# Antibody mutations at the interface with a molybdopterin synthase sulfur carrier subunit

The target was the sulfur carrier subunit of molybdopterin synthase from Bacteroidota, a small protein involved in making the molybdenum cofactor.

Target sequence: MKINVIYFGMIAEAIGKNVETLQINSIQPNTDDLTTFFIQQYPVLKNKSFKIAVNQQMATNNTVINENDEIALLPPFAGG

The binder was an antibody Fv. Its residues are numbered sequentially along each chain, rather than by an antibody numbering scheme.

Starting design: VH: EVKLEESGGGLVQPGGSMKLSCAASGFTFSKVTMDWVRQSPEKGLEWVAEIQSKGSGYAIHYAESVKGRFTVSRDDSKSSVYLQMNSLRAEDTGIYYCSGDGFDYWGQGTLVTVSA VL: QVVLTQSPGIMSASPGEKVTITCSASSSLKAVYWFQQKPGTSPKLWIYSTFILASGVPARFRGSGSGTSYSLTISRMEAEDAATYYCQQRDSYPLTFGGGTKLEIK

This is the structural model for those sequences.
Amino acid sequence: MKINVIYFGMIAEAIGKNVETLQINSIQPNTDDLTTFFIQQYPVLKNKSFKIAVNQQMATNNTVINENDEIALLPPFAGG
Amino acid sequence: EVKLEESGGGLVQPGGSMKLSCAASGFTFSKVTMDWVRQSPEKGLEWVAEIQSKGSGYAIHYAESVKGRFTVSRDDSKSSVYLQMNSLRAEDTGIYYCSGDGFDYWGQGTLVTVSA
Amino acid sequence: QVVLTQSPGIMSASPGEKVTITCSASSSLKAVYWFQQKPGTSPKLWIYSTFILASGVPARFRGSGSGTSYSLTISRMEAEDAATYYCQQRDSYPLTFGGGTKLEIK
Repeated sequence: MKINVIYFGMIAEAIGKNVETLQINSIQPNTDDLTTFFIQQYPVLKNKSFKIAVNQQMATNNTVINENDEIALLPPFAGG
Repeated sequence: EVKLEESGGGLVQPGGSMKLSCAASGFTFSKVTMDWVRQSPEKGLEWVAEIQSKGSGYAIHYAESVKGRFTVSRDDSKSSVYLQMNSLRAEDTGIYYCSGDGFDYWGQGTLVTVSA
Repeated sequence: QVVLTQSPGIMSASPGEKVTITCSASSSLKAVYWFQQKPGTSPKLWIYSTFILASGVPARFRGSGSGTSYSLTISRMEAEDAATYYCQQRDSYPLTFGGGTKLEIK
């Protein structure tokens, strides 16, 4: 499954990227699966709180992730 | 279910002191930044103070209007954030909200009235 | 400190009308955040990072803008959209809110 990722604020700074396209080997990932994937991909995220949005709307545990979806990682605001 | 519950508001005279508390549940409290925001008819919403998470070194910031008079603190073992308010002025009157995780979570607010 | 100026301060709209609320910043920002507040309730974070809708926010809402000029748009006003809307900046301390726009239903 291919997804398009946008990183915001301190998340982008910690990773050193603003955008990327990723291939995920899961057929039907949920937001928890994505969270685990991003922490494995970027261990610097392990100690950071971040939120996931799908197609410009904040995701819930029930949000379905589809091929070519836009995934955004947002920090909780803490002055940055 | 996320809950934030403020307490400790009430009537106080100018120059007085008051301590607000906010009890949190339903999320990993130690991982999120907590903020105090107040609201009045005259000034609308006004950010007051922030205390960042343990992972961010508990960094603290204040609005200029309260710096030196207010102290924010947190106790992660009690999932609580506090606002000690000293040298209170009439312009400090308002509803004080506890807010968390980048302003995703809000309590119901506690009323602080500073009046002679 | 960054001053956010909202316009208009108060407005009315009939059901089905397009609504635009503006937020002007005294210096360039990377993003703004929008809050909705109804009487007797706490503010709710409504739009993240200029254009990302909070969970459960109807698709008729849209955020836009860059630099010093930002907008919240409702494509077709509904009665439940009557509320006060605040913009917020988080680029620099102190964090600041706009003065609010009270949106009423005609």

The site comprised target strand residues Phe8, Lys51 and Leu74, the Gln56–Met58 loop and the C-terminal tail around Phe77. Initially, heavy-chain Asp101 and Asp104 formed salt bridges with Lys51, light-chain CDR-L2 lay against Phe8 and the loop, and light-chain Arg90 met Phe77. All structures and outcomes here were computed, not measured, and may not reflect real binding. Each round modified the working design, meaning the best one up to that point.

## CDR-H3 and the light-chain loops

In round 1, the binder carrying heavy-chain G102Q and light-chain F51Y was predicted to outperform the starting design. Gly102 in CDR-H3 had only grazed the target, whereas the longer glutamine rested against target Pro76. Tyr51 in CDR-L2 kept the aromatic contacts with target Phe8 and Gln56. The added packing may have helped, although neither mutation was tested alone. Both were carried forward.

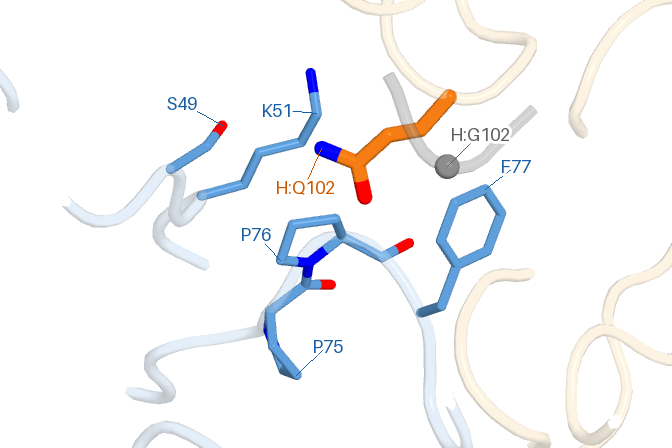
Heavy-chain G102Q near target Lys51, Pro76 and Phe77, with the old side chain in gray, the new one in orange and target residues in blue. These views use one predicted model apiece and draw its polar contacts as dashes; the text goes by what most predictions agree on, which may be fewer bonds.

In round 2, heavy-chain F103L with light-chain Y33T produced weaker predicted binding. Neither position 103 residue held a steady contact, and threonine lost the faint touch of Tyr33 on target Ala78. The binder shifted, gaining some light-chain packing but losing both salt bridges to target Lys51. The two aromatic rings may have supported the loops indirectly.

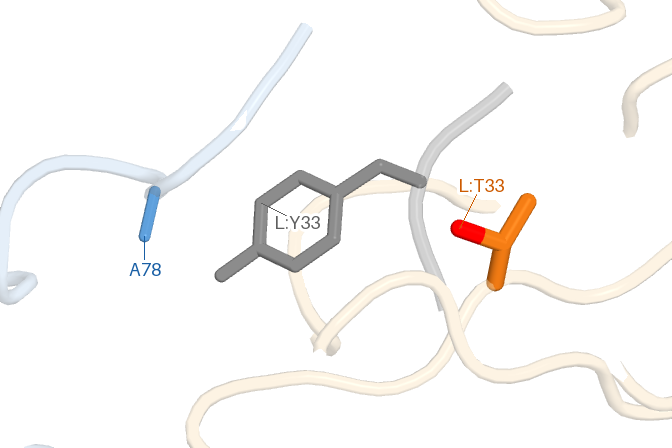
Light-chain Y33T beside target Ala78.

Introduced in round 3, light-chain Y33F and A54G tightened predicted binding and were retained. Phe33 in CDR-L1 made no steady contact, while Gly54 kept the backbone hydrogen bond that alanine had made to target Gln57. The contacts did not explain the gain.

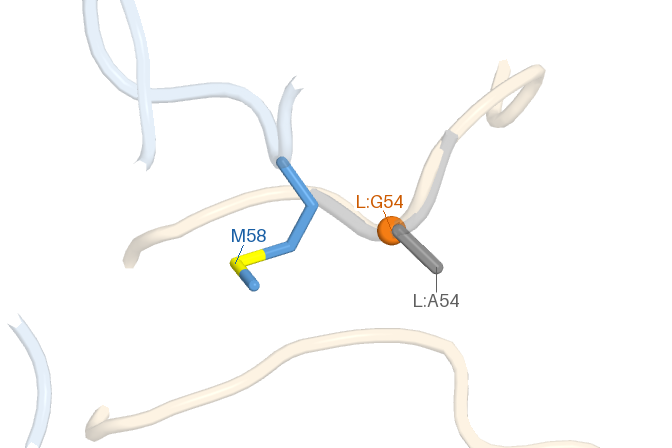
Light-chain A54G beside target Met58.

## The Lys51 patch and the Gln56–Met58 loop

Round 4 tested heavy-chain D101W and light-chain G54L. Predicted affinity worsened greatly, and the complex could not be modelled reliably. Tryptophan removed the charge that had paired with target Lys51, and leucine added bulk beside target Gln57, but their effects could not be separated.

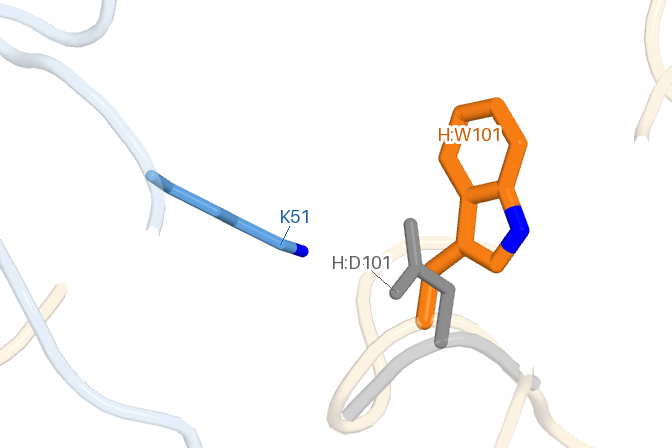
Heavy-chain D101W near target Lys51, with the variant superimposed on the earlier design's pose.

Following heavy-chain Q102G and light-chain G54L in round 5, the binder was predicted to bind far more weakly. Glycine gave up the packing on target Pro76. Leu54 preserved the backbone bond to target Gln57, but the pose moved, drawing light-chain Tyr51 off Phe8 and Gln56 while light-chain Ile52 gained Leu74.

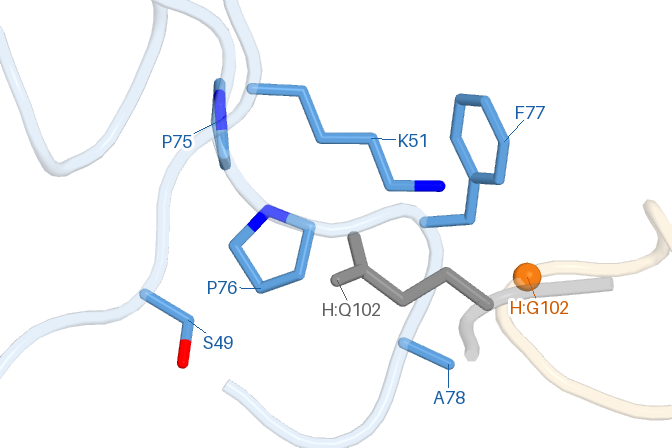
Heavy-chain Q102G near target Lys51 and the Pro75–Ala78 segment.

In round 6, heavy-chain D101G with D104Q sharply reduced predicted binding, leaving no dependable pose. Both aspartates had formed salt bridges with target Lys51. Neutralizing them together probably left the lysine without an adequate partner.

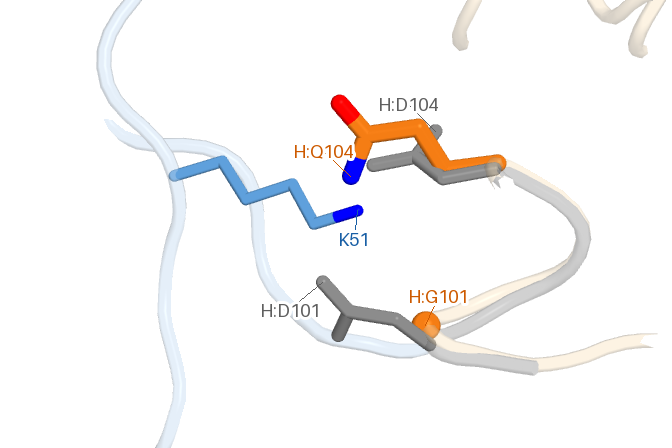
Heavy-chain D101G and D104Q near target Lys51, with the variant overlaid on the earlier design's pose.

## The light-chain face

The round 7 binder, carrying light-chain Y51L and S55L, underperformed the working design in the prediction. Leu55 reached target Thr60, which serine had only brushed. However, Leu51 lost target Phe8 and scarcely met Gln56, and light-chain Ser49 also left Phe8. A flat ring at position 51 may have covered this surface better than a branched side chain.

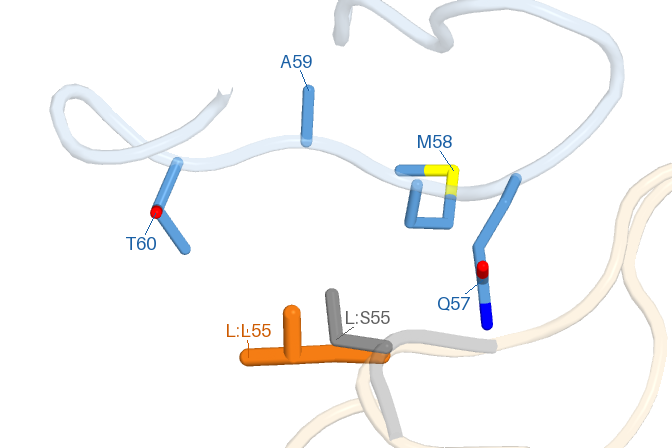
Light-chain S55L alongside target Gln57 through Thr60.

In round 8, light-chain R90S and Y93D left predicted binding essentially unaltered and were not adopted. Both original CDR-L3 residues had packed against target Phe77, whereas their smaller replacements only skimmed the tail. Heavy-chain Phe103 and light-chain Leu45 took up contact with that ring, possibly compensating.

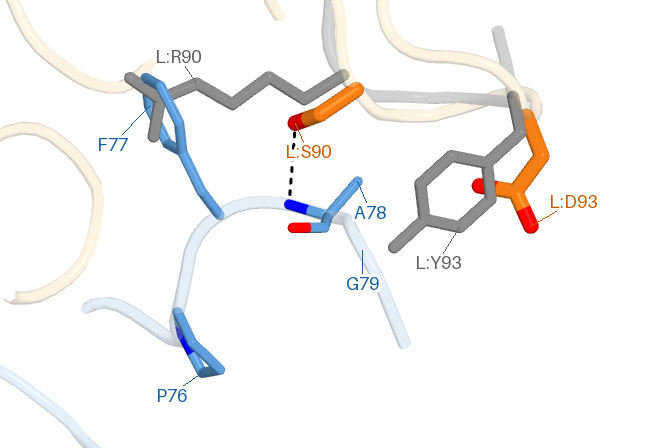
Light-chain R90S and Y93D beside target Pro76 through Gly79.

Engineered into the working design in round 9, light-chain F33G and I52V greatly loosened predicted binding. Val52 kept isoleucine's contacts with the target's Gln56–Met58 loop and added Leu74, although light-chain Ser49 lost Phe8. Phe33 had made no steady contact, so the contacts explained little. As in round 2, removing its ring may have cost internal support.

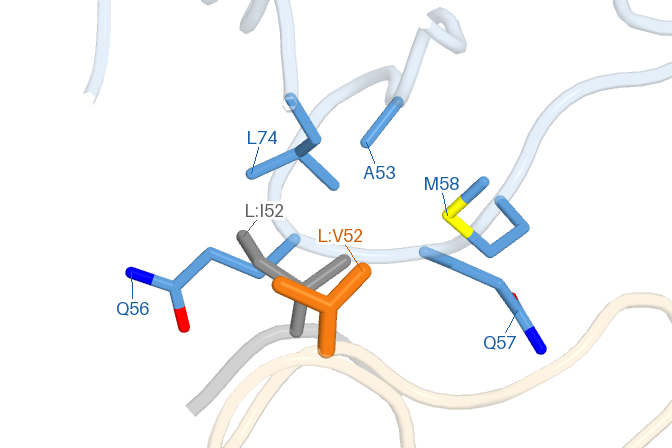
Light-chain I52V among target Ala53, Gln56, Gln57, Met58 and Leu74.

## The CDR-L2 backbone and CDR-H3

Round 10 combined light-chain L53V and G54P. Predicted affinity fell steeply, and no trustworthy pose emerged. Leu53 had paired backbone to backbone with target Gln56 and Met58, and Gly54 had bonded to Gln57. Proline lacks an amide hydrogen and valine branches close to the backbone, so either could have disturbed this arrangement.

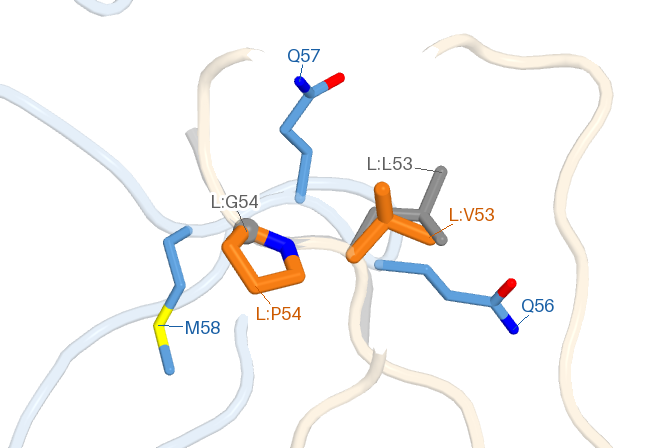
Light-chain L53V and G54P with target Gln56, Gln57 and Met58.

With heavy-chain Q102L and light-chain G54L in round 11, the binder was expected to bind much more weakly. The mutations replaced the glutamine on target Pro76 and again enlarged the residue beside Gln57. The pose was too uncertain to show which mattered.

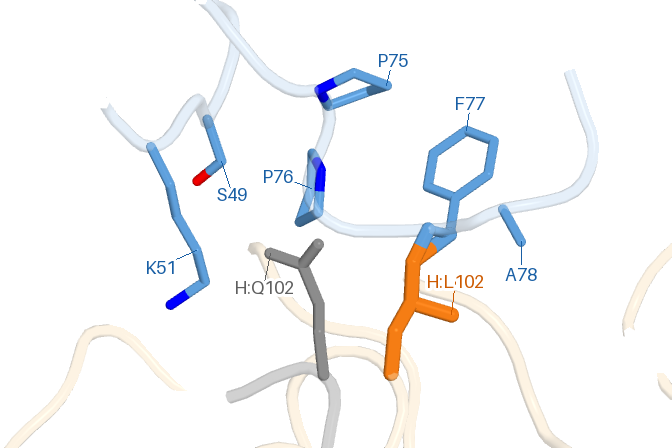
Heavy-chain Q102L with target Ser49, Lys51 and Pro75 through Ala78.

In round 12, light-chain Y48M with L53F strongly reduced predicted binding and gave no reliable placement. Framework Tyr48 had lain against target Met58, and Leu53 against Gln57. Losing one ring or accommodating another may have upset the neighboring backbone pairing.

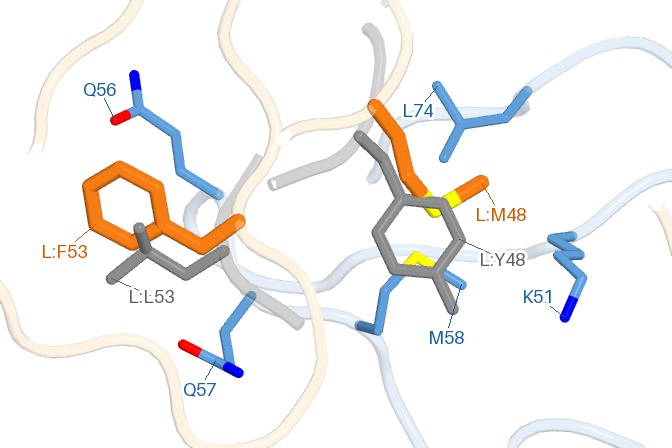
Light-chain Y48M and L53F with target Lys51, Gln56 through Met58, and Leu74.

The round 13 binder, carrying heavy-chain D101W and Q102G, was predicted to outperform the working design, and both mutations were kept. Trp101 exchanged a salt bridge for packing on target Ser49, Lys51 and Pro76, while retaining the backbone bond to Lys51. Gly102 formed a backbone-to-backbone hydrogen bond with Pro76. Light-chain Ile52 gained target Leu74, and light-chain Arg90 lost Phe77. Each mutation had fared poorly alongside G54L, in rounds 4 and 5. Here, glycine may have given the large indole ring room to settle.

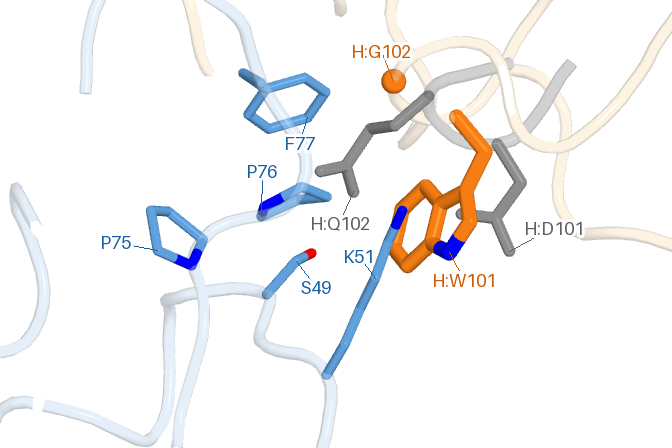
Heavy-chain D101W and Q102G with target Ser49, Lys51, Pro75, Pro76 and Phe77.

## Around target Gln57 and Met58

In round 14, light-chain S49N and G54L produced much weaker predicted binding. Position 49 remained marginal to the interface. Leu54 packed on target Met58, and light-chain Tyr48 gained Leu74 and Pro75. However, light-chain residues 54, 55 and 57 lost their hydrogen bonds to the target loop, and Ile52 left Phe8. The new contacts apparently did not offset these losses.

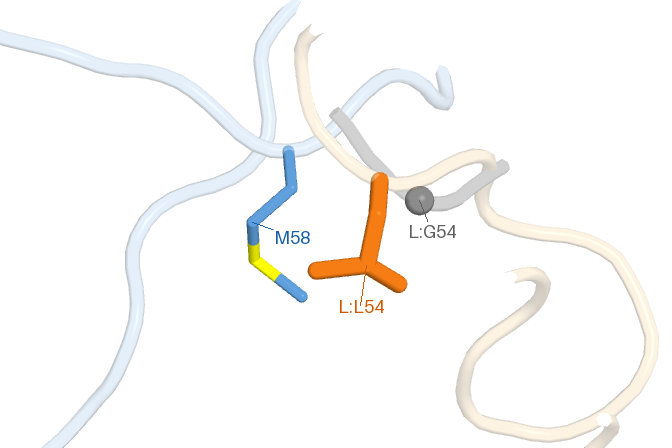
Light-chain G54L beside target Met58.

Introduced in round 15, light-chain I52Y and L53Y loosened predicted binding considerably. Tyr52 reached target Ala72 but gave up Gln57 and Met58. Tyr53 kept the backbone pairing, yet packed on Gln56 instead of Gln57. Light-chain Gly54 and Ser55 lost their hydrogen bonds, suggesting that the rings were too bulky for a close fit.

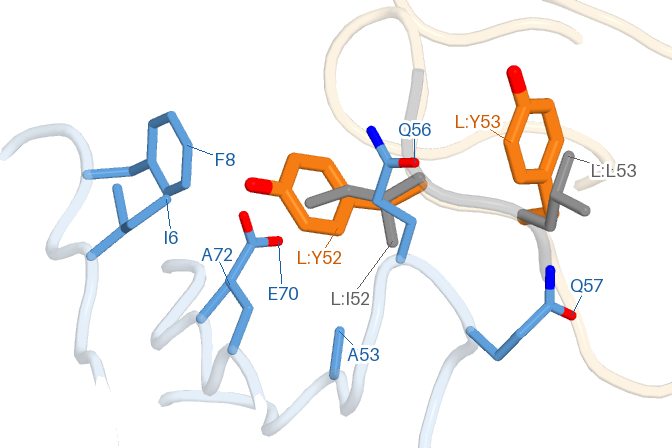
Light-chain I52Y and L53Y with target Ile6, Phe8, Ala53, Gln56, Gln57, Glu70 and Ala72.

Round 16 paired heavy-chain V32T with light-chain G54L. Predicted affinity improved, and both were carried forward. Leu54 packed on target Met58, which light-chain Ile52 released, and this time also kept the bond to Gln57. Position 32 in CDR-H1 made no steady contact before or after, but neighboring Lys31 gained a hydrogen bond to the backbone of target Lys46. Heavy-chain Trp101 traded its Ser49 packing and Lys51 backbone bond for a hydrogen bond to Ser49 and packing on Phe50. The value of Leu54 thus seemed to depend on the surrounding sequence.

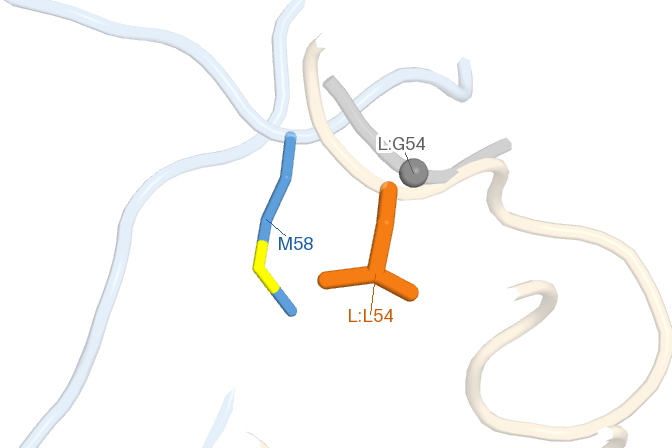
Light-chain G54L next to target Met58.

Following heavy-chain Y105V and light-chain L53F in round 17, the binder was predicted to bind far more weakly, with no credible pose. Tyr105 had packed against and hydrogen-bonded to target Lys51, and valine offered neither its reach nor its hydroxyl. Phenylalanine at position 53 may also have crowded target Gln57.

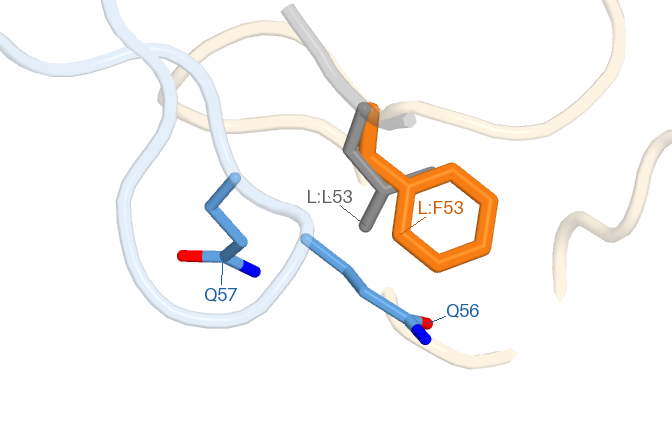
Light-chain L53F with target Gln56 and Gln57.

## The interface as a whole

The round 16 design was the best overall, with a confidently modelled interface and far better predicted binding than the start. It carried heavy-chain V32T and D101W and light-chain Y33F, F51Y and A54L. Heavy-chain position 102 had returned to glycine.

Final design: VH: EVKLEESGGGLVQPGGSMKLSCAASGFTFSKTTMDWVRQSPEKGLEWVAEIQSKGSGYAIHYAESVKGRFTVSRDDSKSSVYLQMNSLRAEDTGIYYCSGWGFDYWGQGTLVTVSA VL: QVVLTQSPGIMSASPGEKVTITCSASSSLKAVFWFQQKPGTSPKLWIYSTYILLSGVPARFRGSGSGTSYSLTISRMEAEDAATYYCQQRDSYPLTFGGGTKLEIK

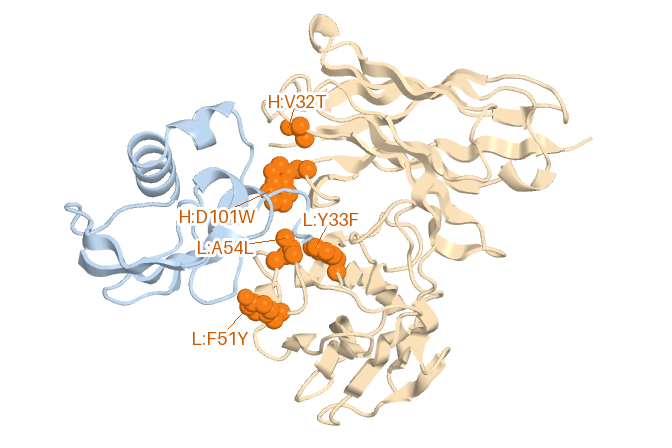
The final complex, with the target in pale blue, the binder in pale orange and side chains that differ from the start as orange spheres.

The predictions favored a CDR-L2 backbone hydrogen-bonded along the target's Gln56–Met58 loop. On the light chain, this went with a ring at position 51, aliphatic Ile52 and Leu53, small Ser49 and Ser55, and Tyr48 against Met58 and Leu74. Leucine at 54 was favorable only in the design that also carried heavy-chain Thr32.

Around target Lys51, the predictions favored acidic Asp104 and hydrogen-bonding Tyr105 on the heavy chain. Tryptophan at 101, followed by glycine, covered the nonpolar surface from target Phe50 to Pro76. Contacts with target Phe77 appeared more interchangeable.

The predictions disfavored variants that neutralized both CDR-H3 aspartates, removed the ring at light-chain 33, put rings at light-chain 52 or 53, or placed proline at light-chain 54. Because mutations came in pairs, these preferences are inferences about individual positions.